Engineer: The target is a zinc finger CHC2-type domain-containing protein from Alphaproteobacteria, possibly just one domain of it. The site spans strands, loops and helices, and the binder is a nanobody, numbered sequentially along its chain.

Target: MRKKYSYKKDIFQKGRAILERNHSSILPRILPGGKVIGNEYVATNPNRADKHLGSFKFNLRTGKWCEFAEGIGGNDIISFYAYLSRKSQKEALLELLDIIGERI

Starting binder: QVQLVETGGGLVQAGGSLRLSCAASGSTSSILSMGWFRQAPGKEREFVATIFWSDGDAYYADSVKGRFTISRDNGKNMVYLQMHSLKPEDTAIYYCAAKLKVGGDFFSGWDYWGQGTQVTVSS

Modelled complex:
Amino acid sequence: MRKKYSYKKDIFQKGRAILERNHSSILPRILPGGKVIGNEYVATNPNRADKHLGSFKFNLRTGKWCEFAEGIGGNDIISFYAYLSRKSQKEALLELLDIIGERI
Amino acid sequence: QVQLVETGGGLVQAGGSLRLSCAASGSTSSILSMGWFRQAPGKEREFVATIFWSDGDAYYADSVKGRFTISRDNGKNMVYLQMHSLKPEDTAIYYCAAKLKVGGDFFSGWDYWGQGTQVTVSS
Repeated sequence: MRKKYSYKKDIFQKGRAILERNHSSILPRILPGGKVIGNEYVATNPNRADKHLGSFKFNLRTGKWCEFAEGIGGNDIISFYAYLSRKSQKEALLELLDIIGERI
Repeated sequence: QVQLVETGGGLVQAGGSLRLSCAASGSTSSILSMGWFRQAPGKEREFVATIFWSDGDAYYADSVKGRFTISRDNGKNMVYLQMHSLKPEDTAIYYCAAKLKVGGDFFSGWDYWGQGTQVTVSS
């Protein structure tokens, strides 16, 4: 079959919509040990030795996140997991969907 | 490509104020966020503040909270850093940076950097 059934933009858009409904269940599984403060999941960055609470903030309502040592951030859980796991966004998307038992 | 140019640096007495500006040009339609960093002599570059382009939400390093405000003007492709209550410890070269919207490698950090502008705070 032609690649239009697996067009990259379509799978990210579709996946993001599915994942947005599941932020609160996913975050403790991919980044355990955080605290929920208001609408934010706050945790240390496990990839850094300094392990300060608040190194990551992830907004559970919007999916917006920031890593405070490097100042890098993003707008969705796919970019968050890609950053956290040091994987491509496609790999991150597929793993996140597997975590919640979904396929696209 | 995106080019970033910082302006507004200079010499100021402790307790004073400065406003830094960063002009973005080129392929700016894909900006996700912009940020300010600083590097003092003999130190590593450190995060100061970041702002998301779509809604203006901002994050600050603890060392500048309550004293610095980041803001943006989407129509002019400008980001500002308003600095108040300046201390000698704020002396550094200040850099503007931009992150483009996700479509590739996110763990590589910020995509574009300016040349920097010097801020010197005398006691």

How do they meet?

Analyst: Every structure and outcome here is computed, not measured. The binder's CDR2 lies against the target's strands, its framework touches the target's F68 and E70, and its CDR3 reaches the helices and neighbouring loops. Each trial mutates the parent, the best binder so far.

Engineer: Trial 1 combines A58→T, G103→Y and F107→W. Gain, loss or no real change in predicted binding?

Analyst: A large loss, with no reliable pose. Binder A58 and G103 have no steady contacts in the parent, while F107 rests on the target's R86 and K87. All three side chains grow, and the blame can't be divided.

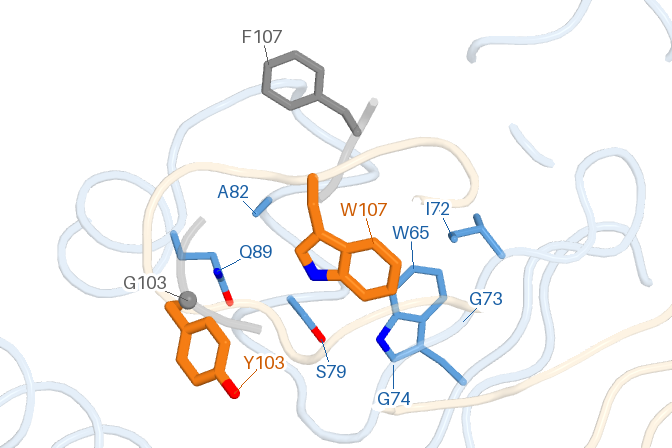
F107→W and G103→Y overlaid on the parent's pose near target W65, I72 and A82, with old side chains gray, new ones orange and target residues blue. Here and below, any dashes link polar atoms that lie close in one sampled model; the description keeps to bonds found in a majority of the models.

Engineer: Where does F52→S land relative to the parent?

Analyst: Far below it, with no convincing placement predicted. The phenylalanine in CDR2 covers the target's K64, G73 and G74. Glycines leave their backbone exposed to a flat ring, and serine is probably too small to cover it.

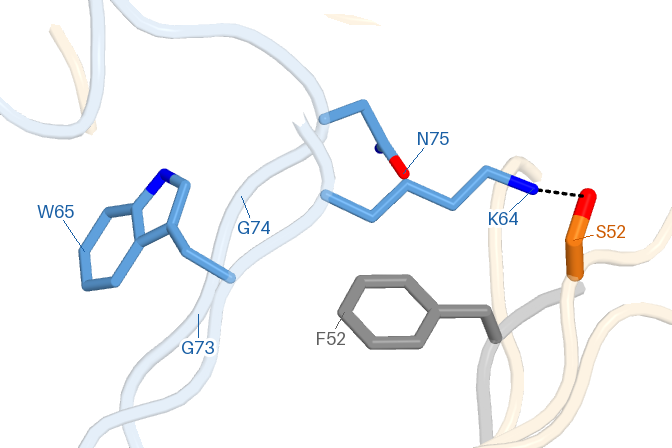
F52→S beside target K64, G73 and G74.

Engineer: True or false: D57→G is predicted to bind less tightly than the parent.

Analyst: True, much less, and its pose is uncertain. This CDR2 aspartate packs against the target's K64 and forms a salt bridge with it. Glycine offers neither contact and may also loosen the loop.

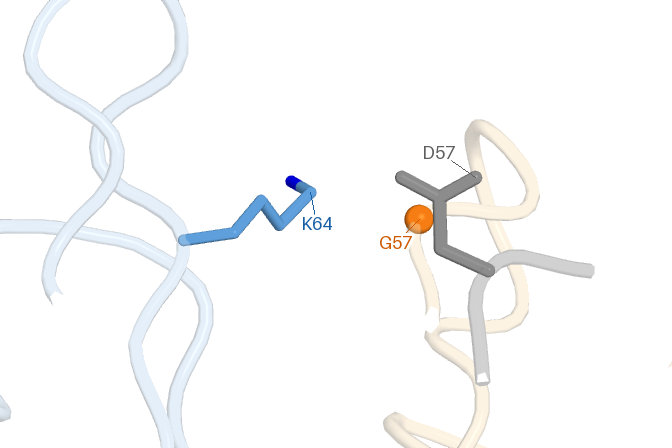
D57→G beside target K64.

Engineer: Say we pair F52→P with F106→L. Does predicted binding rise, fall or hold?

Analyst: It falls sharply, leaving no dependable pose. The binder gives up its ring over the target's glycines and another, in CDR3, against target W65, S79 and Y83. Either loss could matter, and proline may distort CDR2 too.

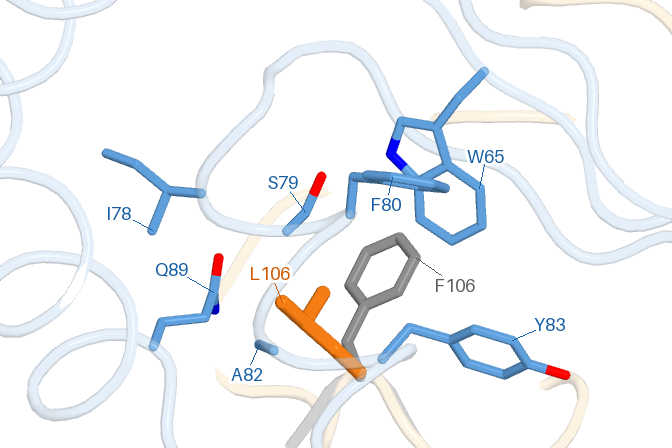
F106→L overlaid on the parent's pose near target W65, S79 and Y83.

Engineer: Where do L32→V, F52→I and G103→K together leave us?

Analyst: Far below the parent, and the model can't settle on a pose. Valine shortens the CDR1 side chain touching target N75, isoleucine replaces the flat ring at 52, and lysine adds charge where there was no steady contact. Their effects can't be separated.

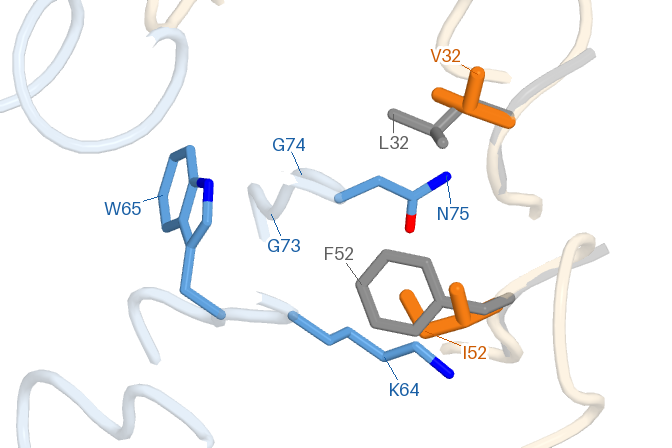
F52→I and L32→V overlaid on the parent's pose near target K64, G74 and N75.

Engineer: True or false: L32→I alone weakens predicted binding.

Analyst: True, greatly, with no trustworthy pose. Leucine packs against target N75, and isoleucine is the same size but branches nearer the backbone. Shape may matter, though that contact hardly explains so large a drop.

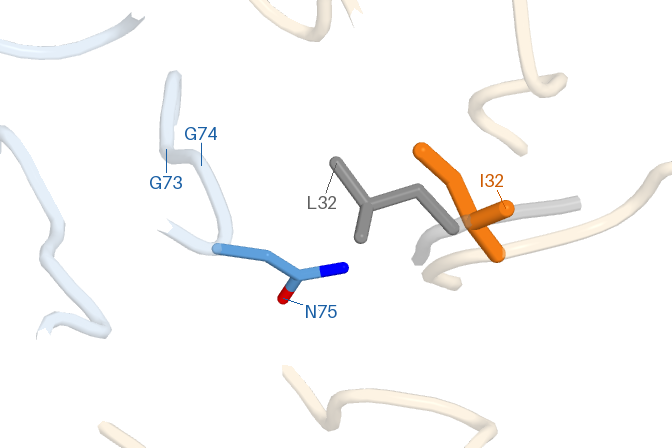
L32→I beside target G73, G74 and N75.

Engineer: Now T50→H with F107→W. Gain, loss or no real change?

Analyst: A predicted gain, making this the new parent. Threonine only grazes the target's C66 and G71, whereas histidine packs against C66 and G73 and hydrogen-bonds to the G71 backbone. Its longer, polar ring seems suited to that exposed backbone. Tryptophan keeps target R86 and trades K87 for Y83. Binder Y59 also gains a hydrogen bond to the target's K64 backbone. Neither mutation is isolated, but F107→W, also present in trial 1, is evidently tolerable in this company.

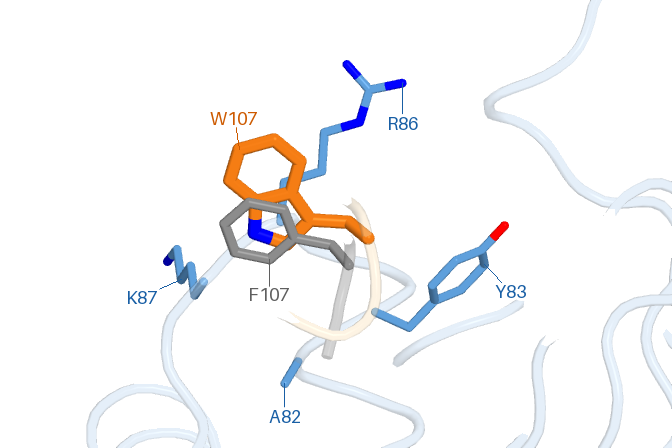
F107→W beside target Y83, R86 and K87.

Engineer: Where does Y59→L plus G109→M land?

Analyst: Far below the parent in the predictions, without a credible pose. Leucine lacks the ring that lies on target W65, C66 and F68. Methionine adds bulk to CDR3 where glycine just brushes target I72. Either could be responsible.

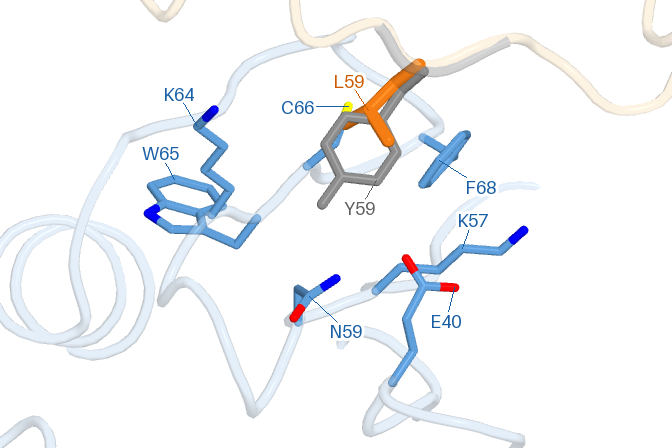
Y59→L overlaid on the parent's pose near target W65, C66 and F68.

Engineer: True or false: combining D55→P, W107→Y and W110→F lowers predicted affinity.

Analyst: True, steeply, and the placement is unresolved. Proline removes a salt bridge to target K64. Smaller rings replace both CDR3 tryptophans, including W110, which packs on target G71 and I72 and hydrogen-bonds to the E70 backbone. Phenylalanine has no side-chain donor for such a bond.

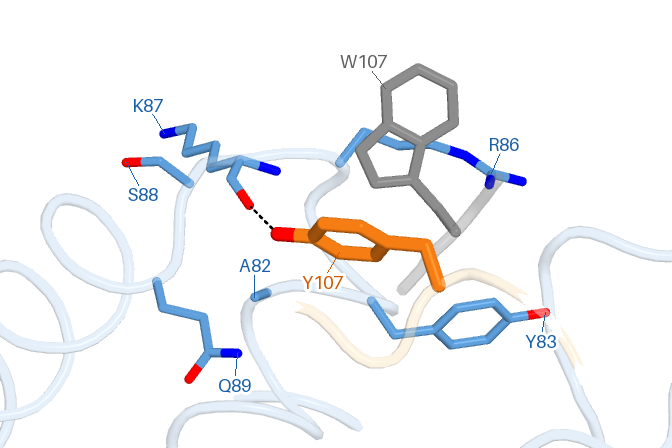
W107→Y beside target Y83, R86 and K87.

Engineer: Say we introduce L32→F and Y59→W. Gain, loss or no real change?

Analyst: A predicted gain, and both carry forward. Leucine by now only skims target G73 and N75, while phenylalanine rests on G74 and N75. Tryptophan keeps target W65, C66 and F68 and extends to E40 and K57. The broader rings plausibly make up for losing the tyrosine's hydrogen bond, along with binder H50's bond to G71 and its packing on C66.

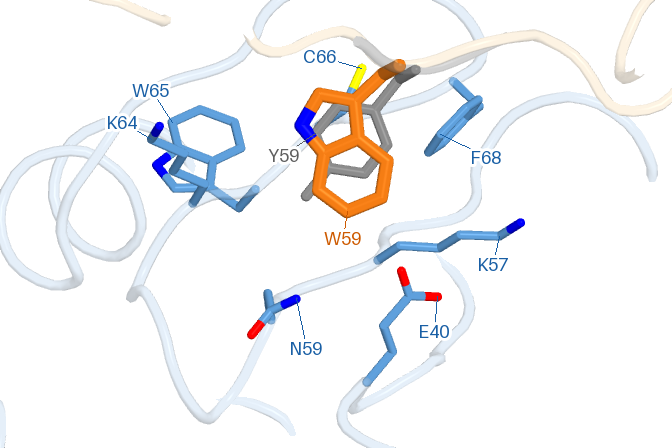
Y59→W beside target E40, K57, W65, C66 and F68.

Engineer: Where does D105→E with W110→R fall against that parent?

Analyst: Far below it, with no firm pose predicted. Binder D105 has no steady contact, so suspicion leans toward the arginine, which puts a flexible, charged chain where a ring lay on target G71 and I72. The pair can't prove that.

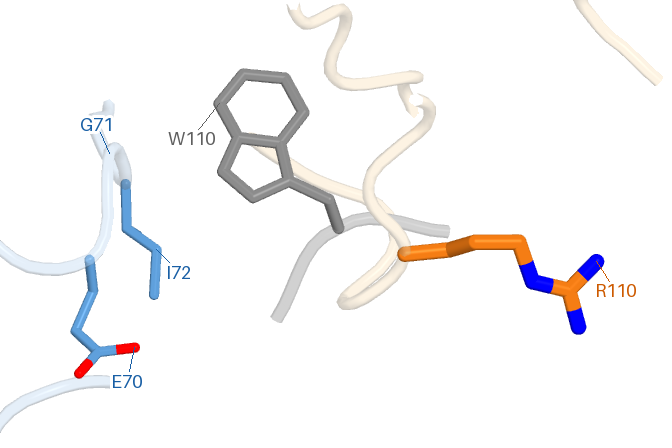
W110→R beside target E70, G71 and I72.

Engineer: True or false: W59→Y with G109→W is expected to bind less tightly.

Analyst: True, by a wide margin, and the pose is in doubt. Reverting to tyrosine may give up the reach to target E40 and K57, but earlier parents dock with it. That points tentatively to crowding by the new tryptophan near target I72.

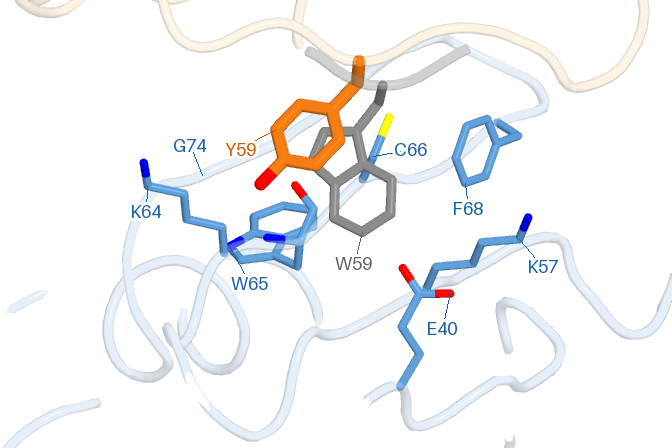
W59→Y beside target E40, K57, W65 and F68.

Engineer: Take D57→G, D105→L and G109→D. Gain, loss or no real change?

Analyst: A large predicted loss, with no clear docking position. D57→G removes a salt bridge to target K64 and is damaging alone in trial 3, so it may suffice. That leaves us unable to judge the leucine, or the new charge near target I72.

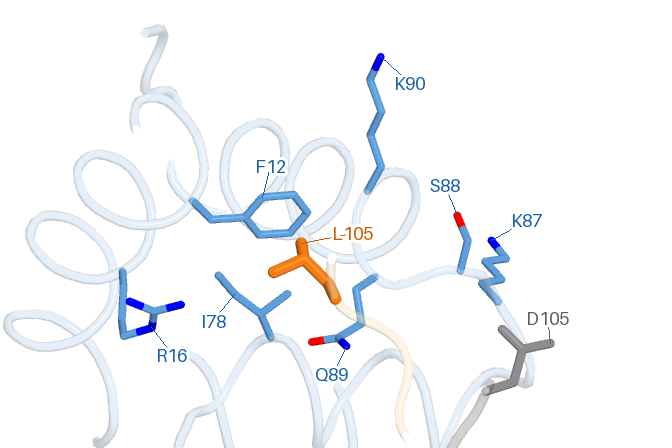
D105→L overlaid on the parent's pose near target K87, S88 and Q89.

Engineer: Where does F52→Y land?

Analyst: Above the parent in predicted binding, so it takes over. The ring still packs on target K64 and G74, though no longer G73, and the residue now hydrogen-bonds to the backbone of W65 and G74. The added hydroxyl probably satisfies backbone groups that phenylalanine could only cover. Binder H50 regains its bond to target G71, and binder F106 picks up G73 and G74.

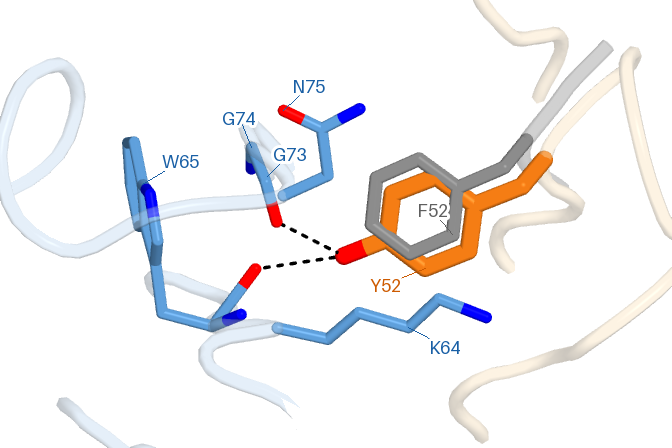
F52→Y beside target K64, W65 and G74.

Engineer: True or false: F32→Y with D55→E reduces predicted binding.

Analyst: True, heavily. Position 32 leaves target G74 and N75 and only grazes A82 and Y83. Position 55 loses its salt bridge to target K64 and merely brushes Q89, and binder D57 loses its bridge too. The binder appears to shift on the target, though either small extension could be the cause.

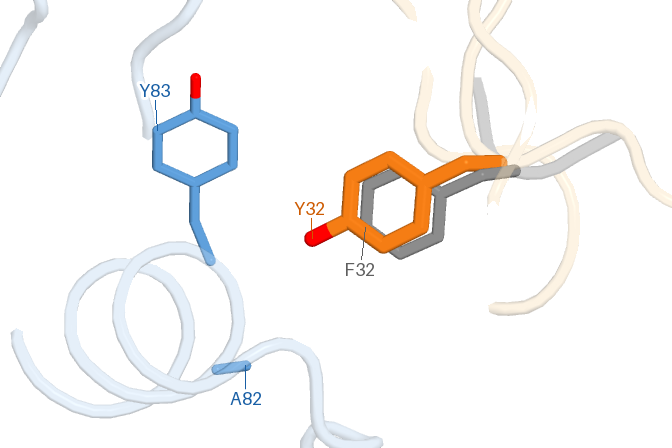
F32→Y near target A82 and Y83, with the parent overlaid on the variant's pose.

Engineer: Say we make Y52→R and W107→Y. Does predicted binding rise, fall or hold?

Analyst: It falls a long way, and no pose is convincing. Arginine replaces the ring on the target's glycines and brings positive charge toward target K64. Tyrosine offers less surface to target Y83 and R86. Both are plausible costs.

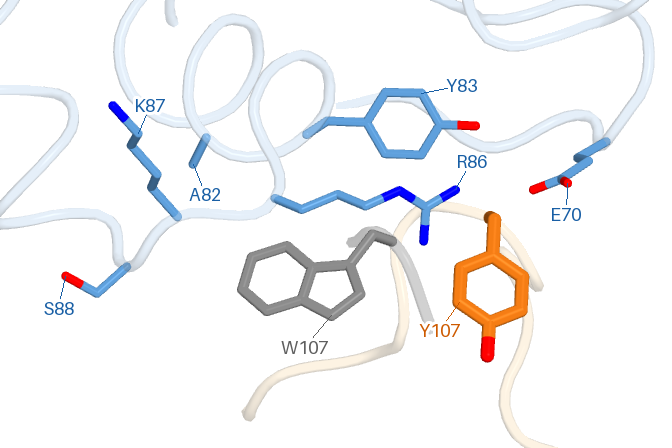
W107→Y overlaid on the parent's pose near target Y83 and R86.

Engineer: Where do S33→L, D105→G and S108→T land together?

Analyst: Above the parent, as predicted, and all are kept. None of the old residues has a steady contact. Leucine in CDR1 now packs on target G73, and the backbones of binder G105 and G104 hydrogen-bond to target Q89, perhaps because glycine lets CDR3 bend closer. Threonine still makes no lasting contact. Elsewhere, binder Y52 gains target N75, H50 trades G73 for C66, and F106 leaves W65. No single mutation can take the credit.

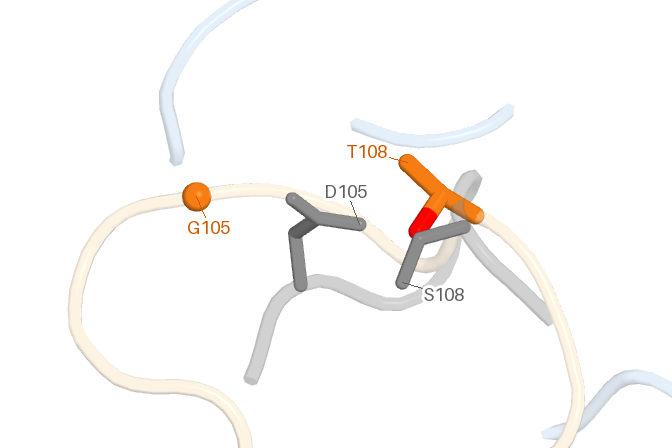
D105→G and S108→T, with the parent overlaid on the variant's pose and no target residue near enough to draw.

Engineer: Which design is best overall?

Analyst: That one, with a confidently modelled interface and predicted binding far better than the start. It carries L32→F, S33→L, T50→H, F52→Y, Y59→W, D105→G, F107→W and S108→T.

Final binder: QVQLVETGGGLVQAGGSLRLSCAASGSTSSIFLMGWFRQAPGKEREFVAHIYWSDGDAWYADSVKGRFTISRDNGKNMVYLQMHSLKPEDTAIYYCAAKLKVGGGFWTGWDYWGQGTQVTVSS

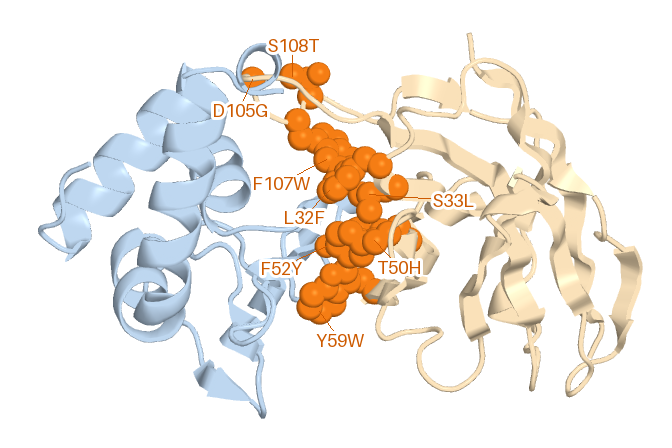
The whole final complex, with the target pale blue, the binder pale orange and side chains that differ from the start as orange spheres.

Engineer: So what does this target want from a binder?

Analyst: The predictions favor rings against its exposed backbone from G71 to G74, with hydrogen-bonding groups where they can reach. Binder Y52 is the clearest case, supported by H50, W110 and F32. They also favor a broad tryptophan at binder 59 across target W65, C66 and F68, and aspartates at 55 and 57 paired with target K64. In CDR3, the final model has F106 on target A82, R86 and K87, W107 on I72 and G73, and glycine backbone meeting Q89.

The clearest things to avoid are serine at binder 52, glycine at 57 and isoleucine at 32, each a large predicted loss alone. Other non-aromatic residues at 52, and replacements of binder D55, G103, G109 or W110, also fare badly, but only in combinations, so those warnings are less certain.